The target is an XRE family transcriptional regulator from Chitinophagaceae, a family known for helix-turn-helix DNA binding. The starting binder is an antibody Fv, a heavy-chain and a light-chain variable domain. Everything below, structures and outcomes alike, is computed rather than measured, so experiments could disagree. Residues are numbered sequentially along each chain.

Target: MNKEKRQKLIKQMIDKGDITLFKEIFDFYDITPVILHLKTNHATLTSHINNPSRLRMGKIISIADYFGVDDFKMITIVYNQIQAERKSKRRK

Starting design: VH: QVQLLESGGGLVQPGRSLRLSCAASGFTLSDYAMHWVRQPPGKGLEWVSGSNSDGSLTVYADSVKGRFTISRDSAKNSLHLQMNSLRVEDTALYYCAKSKLKNLNPYRITGLFAIWGQGTMVTVSS VL: AIRMTQSPSSLSASVGDRVTITCRASQSIDLWLNWYQQKPGKAPNLLIYAADFLQSGVPSRFSGSGSGTDFTLTISSLQPEDFATYYCQQSDETPYTFGGGTKVEIK

This is the structural model for those sequences.
């Protein structure tokens, strides 16, 4: 599967509502092209994938542009994960 | 450890009922679509039923529609399958399966079976 | 319902062989084809999803390809632990359906 086909897959899954958490994108997409697009490194992006509360709005919008996804949908997916992790912390 | 443990199988006569249970541990059941998949002895896999994360949407294979009911018990973190009007062809090992995605959208039931239980055997025989 | 036709139904192979298993859908399922491995007496394990993604922990000798209606699972160099039954499954639409299985046996 080539890069463009995989980007389209991610867009379709987000548009259909199958992906609702930021980290789930990376179950279906390689991290390396996103690292290159954001001009960052593997350790930093992996950290944000696991705990996206440190993602700046500009980076979220850049990721949305990369996948061709509406900015608001991408922000919601990031927010959903932040909220899920906050609920997990409270249960502990 | 994410684990699924099925129970409630047994030997029953045609026309009788059974209720299967699937106890989930290591994750919150209400965060995932859940499924029942069966395998007759020596044969292939057959999807039986699925439920979205909150149980508001359920789907069934044609062979079991109107006879089987999938349900959840959030307090016990368990999935259930009520099987009524059992037939000989329902004889199978019944697996509980968890979807891969933590899906918050109630209108979607994803069919990607990432984690399976060990199964519980149902035998329908005169 | 989408019919999944899997071929061959069984094959015999030696350790080190390249093994190819095919799966055909009765209508386009885009990329929504998954592969499972099942050893005797065990539950199935997810091997490949979305046609060509390896599930975590699956060895790189396993690969998937295809889109639309025709899909392939390849084992590049068969190992003793790979003797099992393999199932394809479409996750495009309910009812979700499996292929008939391919039993890979020791030659």
């Amino acid at each position: 599967m080539n890069k463009e086909k995989r980007q389209k897959l991610i867009k379709q899954m987000i548009d259909k509502g199958d992906i609702t958490l930021f980290k789930e994108i990376f179950d279906f997409y390689d991290i390396t092209p996103v690292i290159l697009h954001l001009k960052t490194n593997h350790a930093t992006l992996t950290s944000h994938i696991n705990n996206p509360s440190r993602l700046r709005m500009g980076k979220i919008i850049s990721i949305a542009d990369y996948f061709g996804v509406d900015d608001f949908k991408m922000i919601t997916i990031v927010y959903n994960q932040i909220q899920a992790e906050r609920k997990s912390k409270r249960r502990k | 450890q994410v684990q699924l443990l099925e129970s409630g199988g047994g030997l029953v006569q045609p026309g009788r009922s059974l209720r299967l249970s699937c106890a989930a541990s290591g994750f919150t059941l209400s965060d995932y679509a859940m499924h029942w998949v069966r395998q007759p002895p020596g044969k292939g896999l057959e999807w039986v039923s699925g439920s979205n994360s909150d149980g508001s949407l359920t789907v069934y294979a044609d062979s079991v529609k109107g006879r089987f009911t999938i349900s959840r018990d959030s307090a016990k973190n368990s999935l259930h399958l009520q099987m009524n009007s059992l037939r000989v062809e329902d004889t199978a090992l019944y697996y509980c399966a968890k979807s891969k995605l933590k899906n918050l959208n109630p209108y979607r039931i994803t069919g990607l079976f990432a984690i399976w239980g060990q199964g519980t055997m149902v035998t329908v025989s005169s | 319902a989408i019919r999944m036709t899997q071929s061959p139904s069984s094959l015999s192979a030696s350790v080190g062989d390249r093994v190819t298993i095919t799966c055909r859908a009765s209508q386009s399922i885009d990329l929504w084809l998954n592969w499972y491995q099942q050893k005797p007496g065990k539950a199935p394990n997810l091997l490949i999803y979305a046609a060509d993604f390896l599930q975590s922990g699956v060895p790189s000798r396993f690969s998937g390809s295809g889109s639309g209606t025709d899909f392939t699972l390849t084992i590049s160099s068969l190992q003793p632990e790979d003797f099992a039954t393999y199932y394809c499954q479409q996750s495009d639409e309910t009812p979700y359906t499996f292929g008939g299985g391919t039993k890979v046996e020791i030659k």

The heavy chain reaches the target mainly through CDR-H3. Leu101 sits over the target's Asp18, Glu24 and Phe28, Leu104 lies on Thr20 and Asn80, and Arg108 forms a salt bridge with Asp18. The light chain covers the neighboring helices: Leu31 and Trp32 lie on Leu9, while Tyr49 and Phe53 reach Phe28. Light-chain Asp52 pairs with the target's Arg6. The site is thus a greasy patch ringed by charges of both signs. The starting design is the first reference.

## Trial 1: light-chain F53D

Phe53, in CDR-L2, lies against the target's Arg6, Phe28 and Tyr29. The swap puts a short, negatively charged side chain there.

From what the model says, F53D likely diminishes binding, and by a wide margin. The reference stays. The model gives no reliable placement for the variant, so its contacts can't be read. Aspartate probably can't replace the broad greasy surface of phenylalanine, even with Arg6 nearby.

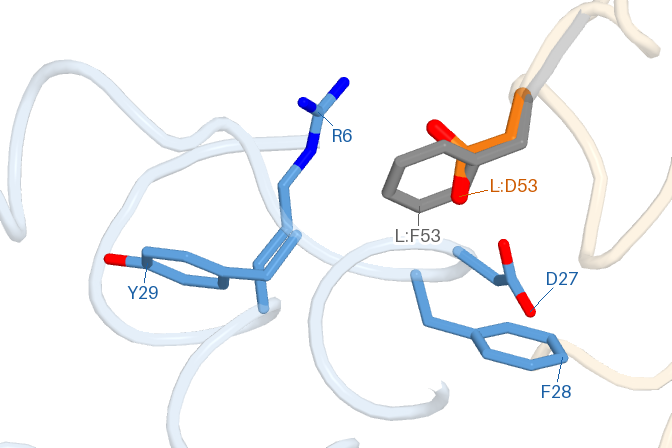
Light-chain F53D, with the old side chain gray, the new one orange and the target's Arg6, Asp27, Phe28 and Tyr29 blue; the variant is laid onto the earlier design's pose. Here and below, any dashes link polar atoms that lie close in one sampled model; the text follows the consensus of the predictions, so the two can differ.

## Trial 2: heavy-chain K102Y

Lys102, in CDR-H3, hydrogen-bonds through its backbone to the target's Thr20 and Glu24, and its side chain rests on Leu21.

Assessed K102Y; the binder is predicted to outperform the reference, and becomes the new one. Tyr102 keeps the backbone bonds and the Leu21 contact and adds Ala84, while light-chain Asp52 loses its packing on Met1. An aromatic ring likely suits these two greasy residues better than a charged chain.

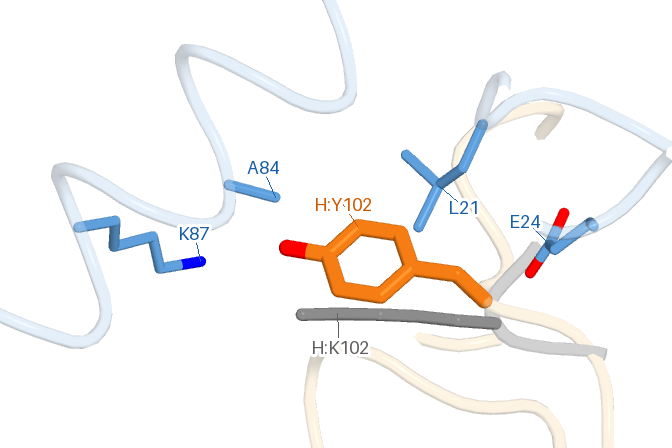
Heavy-chain K102Y beside the target's Leu21, Glu24, Ala84 and Lys87.

## Trial 3: heavy-chain L101N

Leu101, in CDR-H3, packs against the target's Asp18, Glu24 and Phe28. Asparagine is similar in size but polar.

For the L101N variant, binding to the target probably deteriorates, and severely. The reference stays. Asn101 gains a hydrogen bond to the backbone of Asp18 and still touches Glu24 and Phe28. The new bond apparently doesn't repay the loss of a greasy side chain.

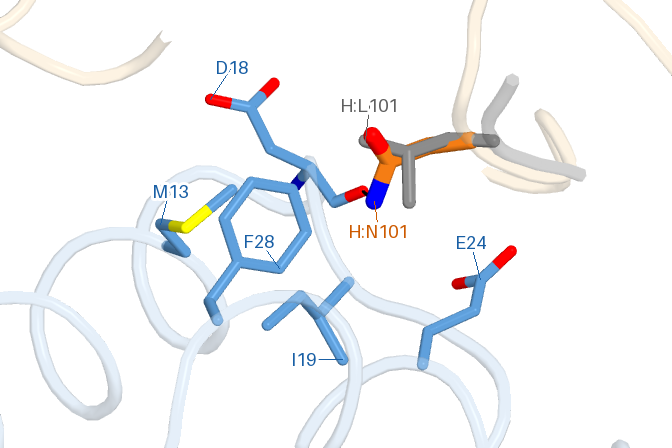
Heavy-chain L101N beside the target's Met13, Asp18, Ile19, Glu24 and Phe28.

## Trial 4: heavy-chain L101Y and Y102K, light-chain W32F

Three swaps come together. Leu101 has the contacts just described; Tyr102 covers Leu21 and Ala84, and Y102K restores the starting lysine. Light-chain Trp32, in CDR-L1, packs on the target's Leu9 and Met13.

Relative to the reference, the trio seems, in the model, to strongly disfavor complex formation with the target. The reference stays. Tyr101 hydrogen-bonds to Asp27 and packs on it, Glu24 and Phe28, but loses Asp18. Lys102 loses Ala84 and its backbone bond to Glu24. Phe32 keeps Met13, gives up Leu9 and touches Lys16. The trial can't say which swap does the damage.

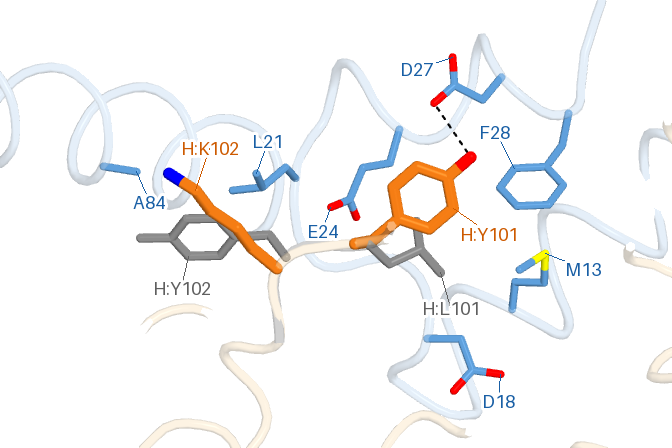
Heavy-chain L101Y and Y102K beside the target's Met13, Asp18, Leu21, Glu24, Asp27, Phe28 and Ala84.

## Trial 5: heavy-chain L101R and Y102K, light-chain F53K

Each swap puts a positive charge where the reference has a greasy or aromatic side chain: Leu101 over Phe28, Tyr102 over Leu21 and Ala84, and Phe53 against Arg6, Phe28 and Tyr29.

Against the reference, the trio is predicted to leave a much poorer binder. The reference stays. No trustworthy pose emerges, so no contacts can be compared. Lysine at 53 would place like charge near Arg6, which may contribute, but the three effects can't be separated.

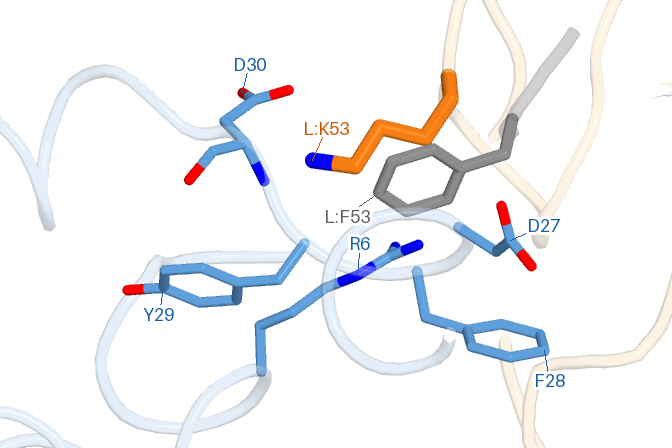
Light-chain F53K beside the target's Arg6, Asp27, Phe28, Tyr29 and Asp30.

## Trial 6: light-chain D92Y

Asp92, in CDR-L3, has no lasting contact with the target. The swap replaces a small acid with a large aromatic.

Swapped into the reference, the D92Y change is predicted to boost binding to the target, and it is carried forward. Tyr92 has no lasting target contact either, so the contacts don't explain the gain.

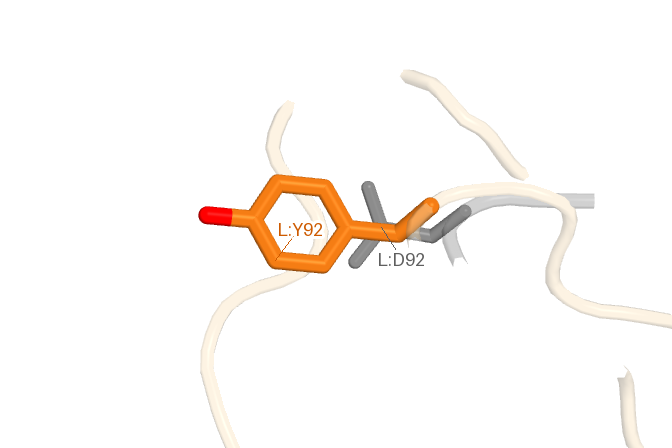
Light-chain D92Y, with no target residue close enough to be drawn.

## Trial 7: heavy-chain K100R

Lys100, in CDR-H3, packs on the target's Asp27. Arginine keeps the positive charge on a bulkier head group.

From what the model says, K100R likely diminishes binding. The reference stays. Yet Arg100 still packs on Asp27 and adds a salt bridge with it, and heavy-chain Arg108 now packs on Lys16. These contacts don't account for the loss; an extra salt bridge is no guarantee of a better design.

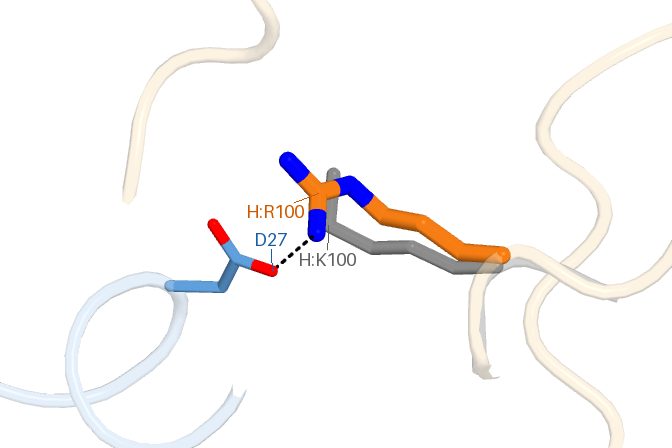
Heavy-chain K100R beside the target's Asp27.

## Trial 8: heavy-chain Y102F, light-chain W32F and F53I

Tyr102 covers the target's Leu21 and Ala84, Trp32 packs on Leu9 and Met13, and Phe53 lies on Arg6, Asp27, Phe28 and Tyr29. All three replacements are smaller but still greasy.

Assessed together, the three swaps give a binder predicted to outperform the reference, and all are carried forward. Phe102 keeps every contact of Tyr102. Phe32 keeps its two and adds Gln12, while Ile53 retains only Arg6 and Phe28. Light-chain Asp30 gains a hydrogen bond to Gln12, and heavy-chain Asn105 loses one to the backbone of Lys16. The greasy character survives at all three positions, but no single swap can claim the gain.

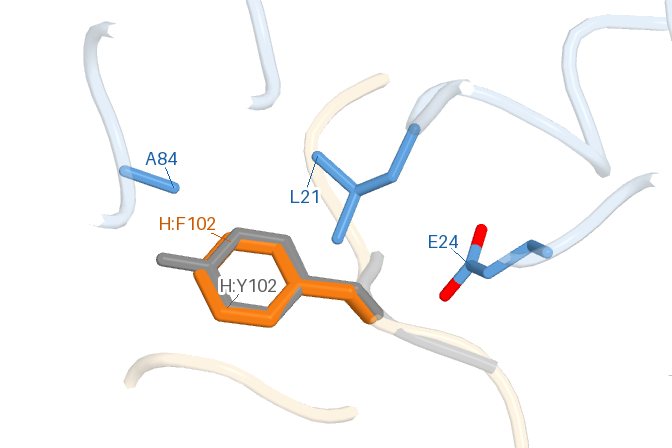
Heavy-chain Y102F beside the target's Leu21, Glu24 and Ala84.

## Trial 9: heavy-chain F102W and N105D, light-chain A50I

Phe102 covers the target's Leu21 and Ala84, Asn105 packs on Gly17, and light-chain Ala50, in CDR-L2, packs on Phe28 with a backbone hydrogen bond to Arg6.

For this triple variant, binding to the target probably deteriorates. The reference stays. Trp102 and Asp105 keep the contacts of the residues they replace. Ile50 adds Leu9 but loses the bond to Arg6, and light-chain Tyr49 no longer packs on Asp27. The bulkier Ile50 may disturb its surroundings, though the other swaps could matter as much.

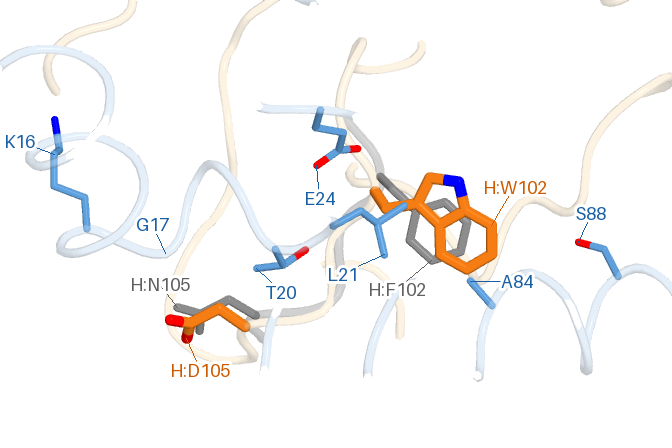
Heavy-chain F102W and N105D beside the target's Lys16, Gly17, Thr20, Leu21, Glu24, Ala84 and Ser88.

## Trial 10: heavy-chain L104S and T110Q, light-chain A50D

Leu104 packs on the target's Thr20 and Asn80, Thr110 on Asp18, and Ala50 on Phe28, again with its backbone bond to Arg6.

Relative to the reference, the trio seems, in the model, to strongly disfavor complex formation with the target. The reference stays. Ser104 hardly reaches Thr20 and Asn80, while Gln110 keeps Asp18. Asp50 now sits against Leu9 and Met13, a poor setting for a charge. Heavy-chain Asp31 also loses its salt bridge with Arg91. The blame can't be divided.

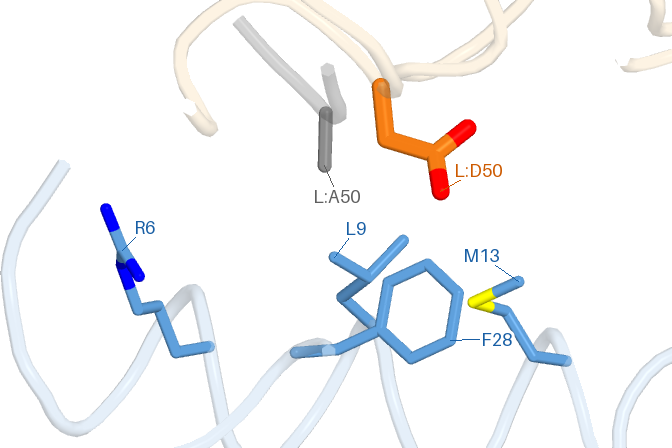
Light-chain A50D beside the target's Arg6, Leu9, Met13 and Phe28.

## Trial 11: heavy-chain L101K

Leu101 still packs on the target's Asp18, Glu24 and Phe28. Lysine brings a positive charge close to two acids.

Against the reference, L101K is predicted to leave a much poorer binder. The reference stays. Lys101 keeps all three contacts and adds a salt bridge with Asp18 and a hydrogen bond to its backbone. Elsewhere, Thr28 and Asp31 of the heavy chain let go of Arg91, and Leu104 of Thr20. As with asparagine, added polar contacts apparently don't make up for lost greasiness.

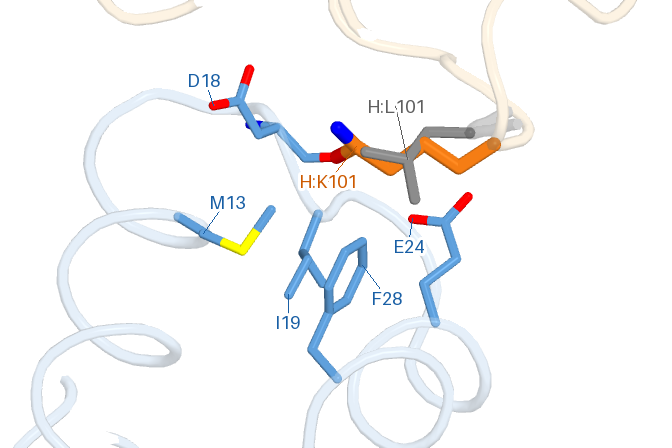
Heavy-chain L101K beside the target's Met13, Asp18, Ile19, Glu24 and Phe28.

## Trial 12: heavy-chain K100N

Lys100 packs on the target's Asp27. Asparagine is shorter and uncharged.

Swapped into the reference, the K100N change is not expected to alter binding to the target noticeably. The reference stays. Asn100 leaves Asp27 and only grazes Glu24. Several neighbors shift, with contacts gained at Asp18 and lost at Arg91 and Phe28. The lysine's contact with Asp27 seems to contribute little.

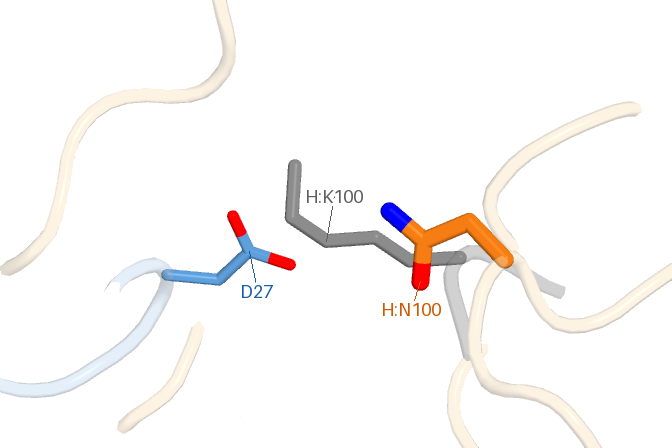
Heavy-chain K100N beside the target's Asp27.

## Trial 13: heavy-chain L101F, light-chain F32Y and Y49E

Leu101 packs on the target's Asp18, Glu24 and Phe28; Phe32 on Leu9, Gln12 and Met13. Framework residue Tyr49 packs on Asp27 and Phe28 and hydrogen-bonds to the backbone of Asp27.

From what the model says, this trio likely diminishes binding, and by a wide margin. The reference stays. No dependable pose is available. Glutamate at 49 would put a negative charge near Asp27, a plausible problem, but the swaps aren't tested apart.

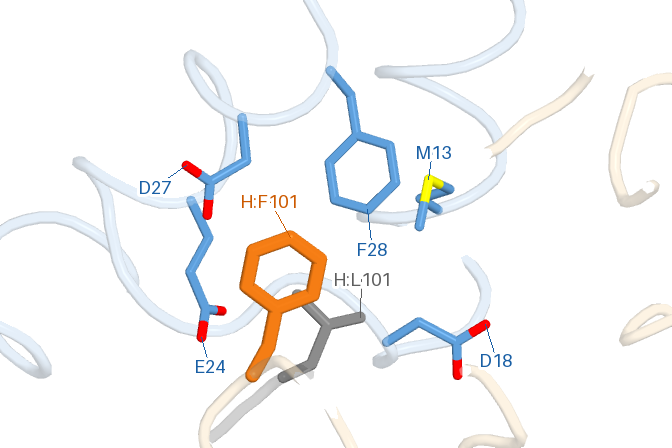
Heavy-chain L101F beside the target's Met13, Asp18, Glu24, Asp27 and Phe28, laid onto the earlier design's pose.

## Trial 14: heavy-chain T110N

Thr110, late in CDR-H3, packs on the target's Asp18. Asparagine is slightly larger and also polar.

Assessed T110N; the binder is predicted to perform about like the reference, which stays. Asn110 hydrogen-bonds to Asp18 instead of packing on it. One modest polar contact seems to stand in for another.

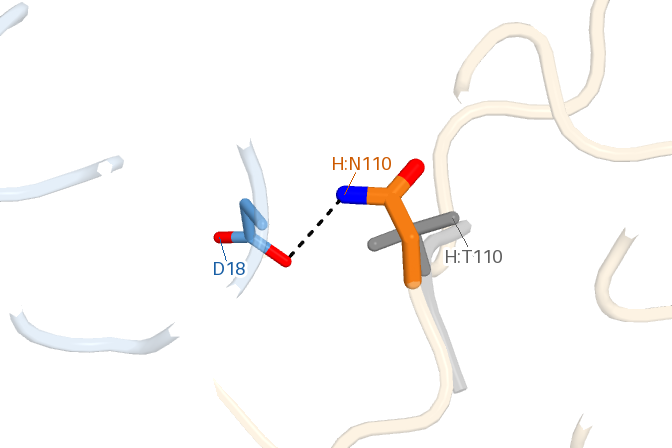
Heavy-chain T110N beside the target's Asp18.

## Trial 15: heavy-chain L104T

Leu104 packs on the target's Thr20 and Asn80. Threonine is smaller and carries a hydroxyl.

For the L104T variant, binding to the target probably deteriorates. The reference stays. Thr104 hydrogen-bonds to both residues, and its backbone bonds to Thr20. Lys100 and light-chain Tyr49 lose their packing on Asp27, while light-chain Phe32 and Tyr92 gain Lys16. The new bonds apparently don't offset the smaller greasy surface.

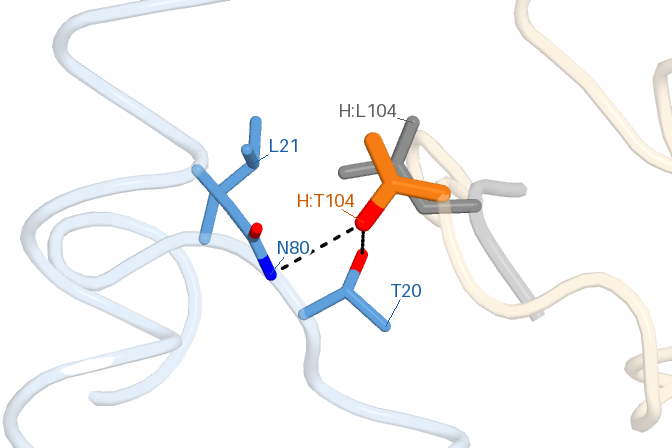
Heavy-chain L104T beside the target's Thr20, Leu21 and Asn80.

## Trial 16: heavy-chain N105Y

Asn105, in CDR-H3, packs on the target's Gly17. Tyrosine is much larger and aromatic.

Relative to the reference, N105Y seems, in the model, to favor complex formation with the target, and it is carried forward. Tyr105 itself makes no lasting contact. Instead its neighbor, heavy-chain Tyr107, now packs on Gly17 and Thr20 and hydrogen-bonds to Asn80. The benefit may be indirect, through a shift in the loop.

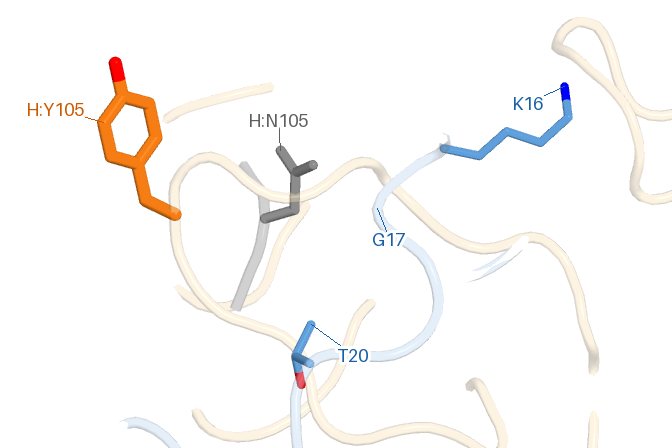
Heavy-chain N105Y beside the target's Lys16, Gly17 and Thr20.

## The overall best

The design from trial 16 is the overall best, predicted to bind far better than the starting design. It carries K102F and N105Y in the heavy chain, and W32F, F53I and D92Y in the light chain.

Final design: VH: QVQLLESGGGLVQPGRSLRLSCAASGFTLSDYAMHWVRQPPGKGLEWVSGSNSDGSLTVYADSVKGRFTISRDSAKNSLHLQMNSLRVEDTALYYCAKSKLFNLYPYRITGLFAIWGQGTMVTVSS VL: AIRMTQSPSSLSASVGDRVTITCRASQSIDLFLNWYQQKPGKAPNLLIYAADILQSGVPSRFSGSGSGTDFTLTISSLQPEDFATYYCQQSYETPYTFGGGTKVEIK

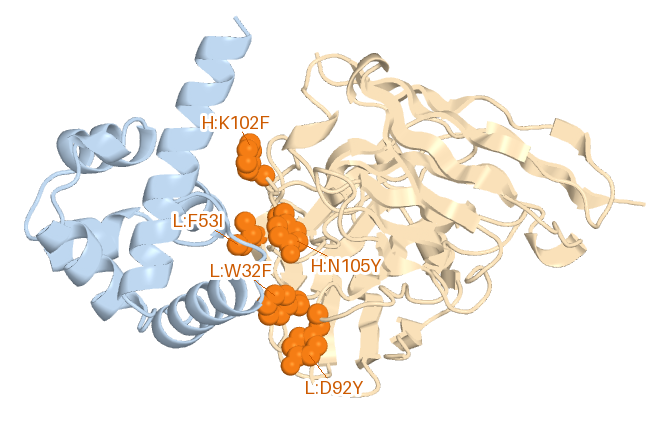
The whole final complex, with the target pale blue, the binder pale orange and the side chains that differ from the start shown as orange spheres.

## What this target wants from a binder

The predictions favor a greasy core edged with selected polar contacts. Heavy-chain position 101 is the most demanding: keep leucine over Phe28. Asparagine and lysine each cost heavily alone, and tyrosine, arginine and phenylalanine appear only in losing combinations. Position 104 also favors leucine; threonine alone is worse, despite its hydrogen bonds.

At heavy-chain 102, an aromatic suits Leu21 and Ala84. Tyrosine beats lysine directly, and phenylalanine arrives in a winning trio. At 105, tyrosine helps, perhaps by letting Tyr107 reach the target. Position 100 tolerates lysine or asparagine but not arginine, and 110 accepts threonine or asparagine.

On the light chain, position 53 wants a greasy side chain near Phe28, and aspartate is a clear misstep. Phenylalanine at 32 is workable, though never tested alone. Alanine at 50 and tyrosine at 49 are the safer choices, since their replacements appear only in losing trios. Tyrosine at 92 helps for reasons the contacts leave open.

The charged rim still matters as a place to look: light-chain Asp52 pairs with Arg6, and heavy-chain Asp31 and Arg108 pair with Arg91 and Asp18. None of these three was swapped, so their worth is untested. Above all, avoid trading greasy contact in the core for a new salt bridge or hydrogen bond.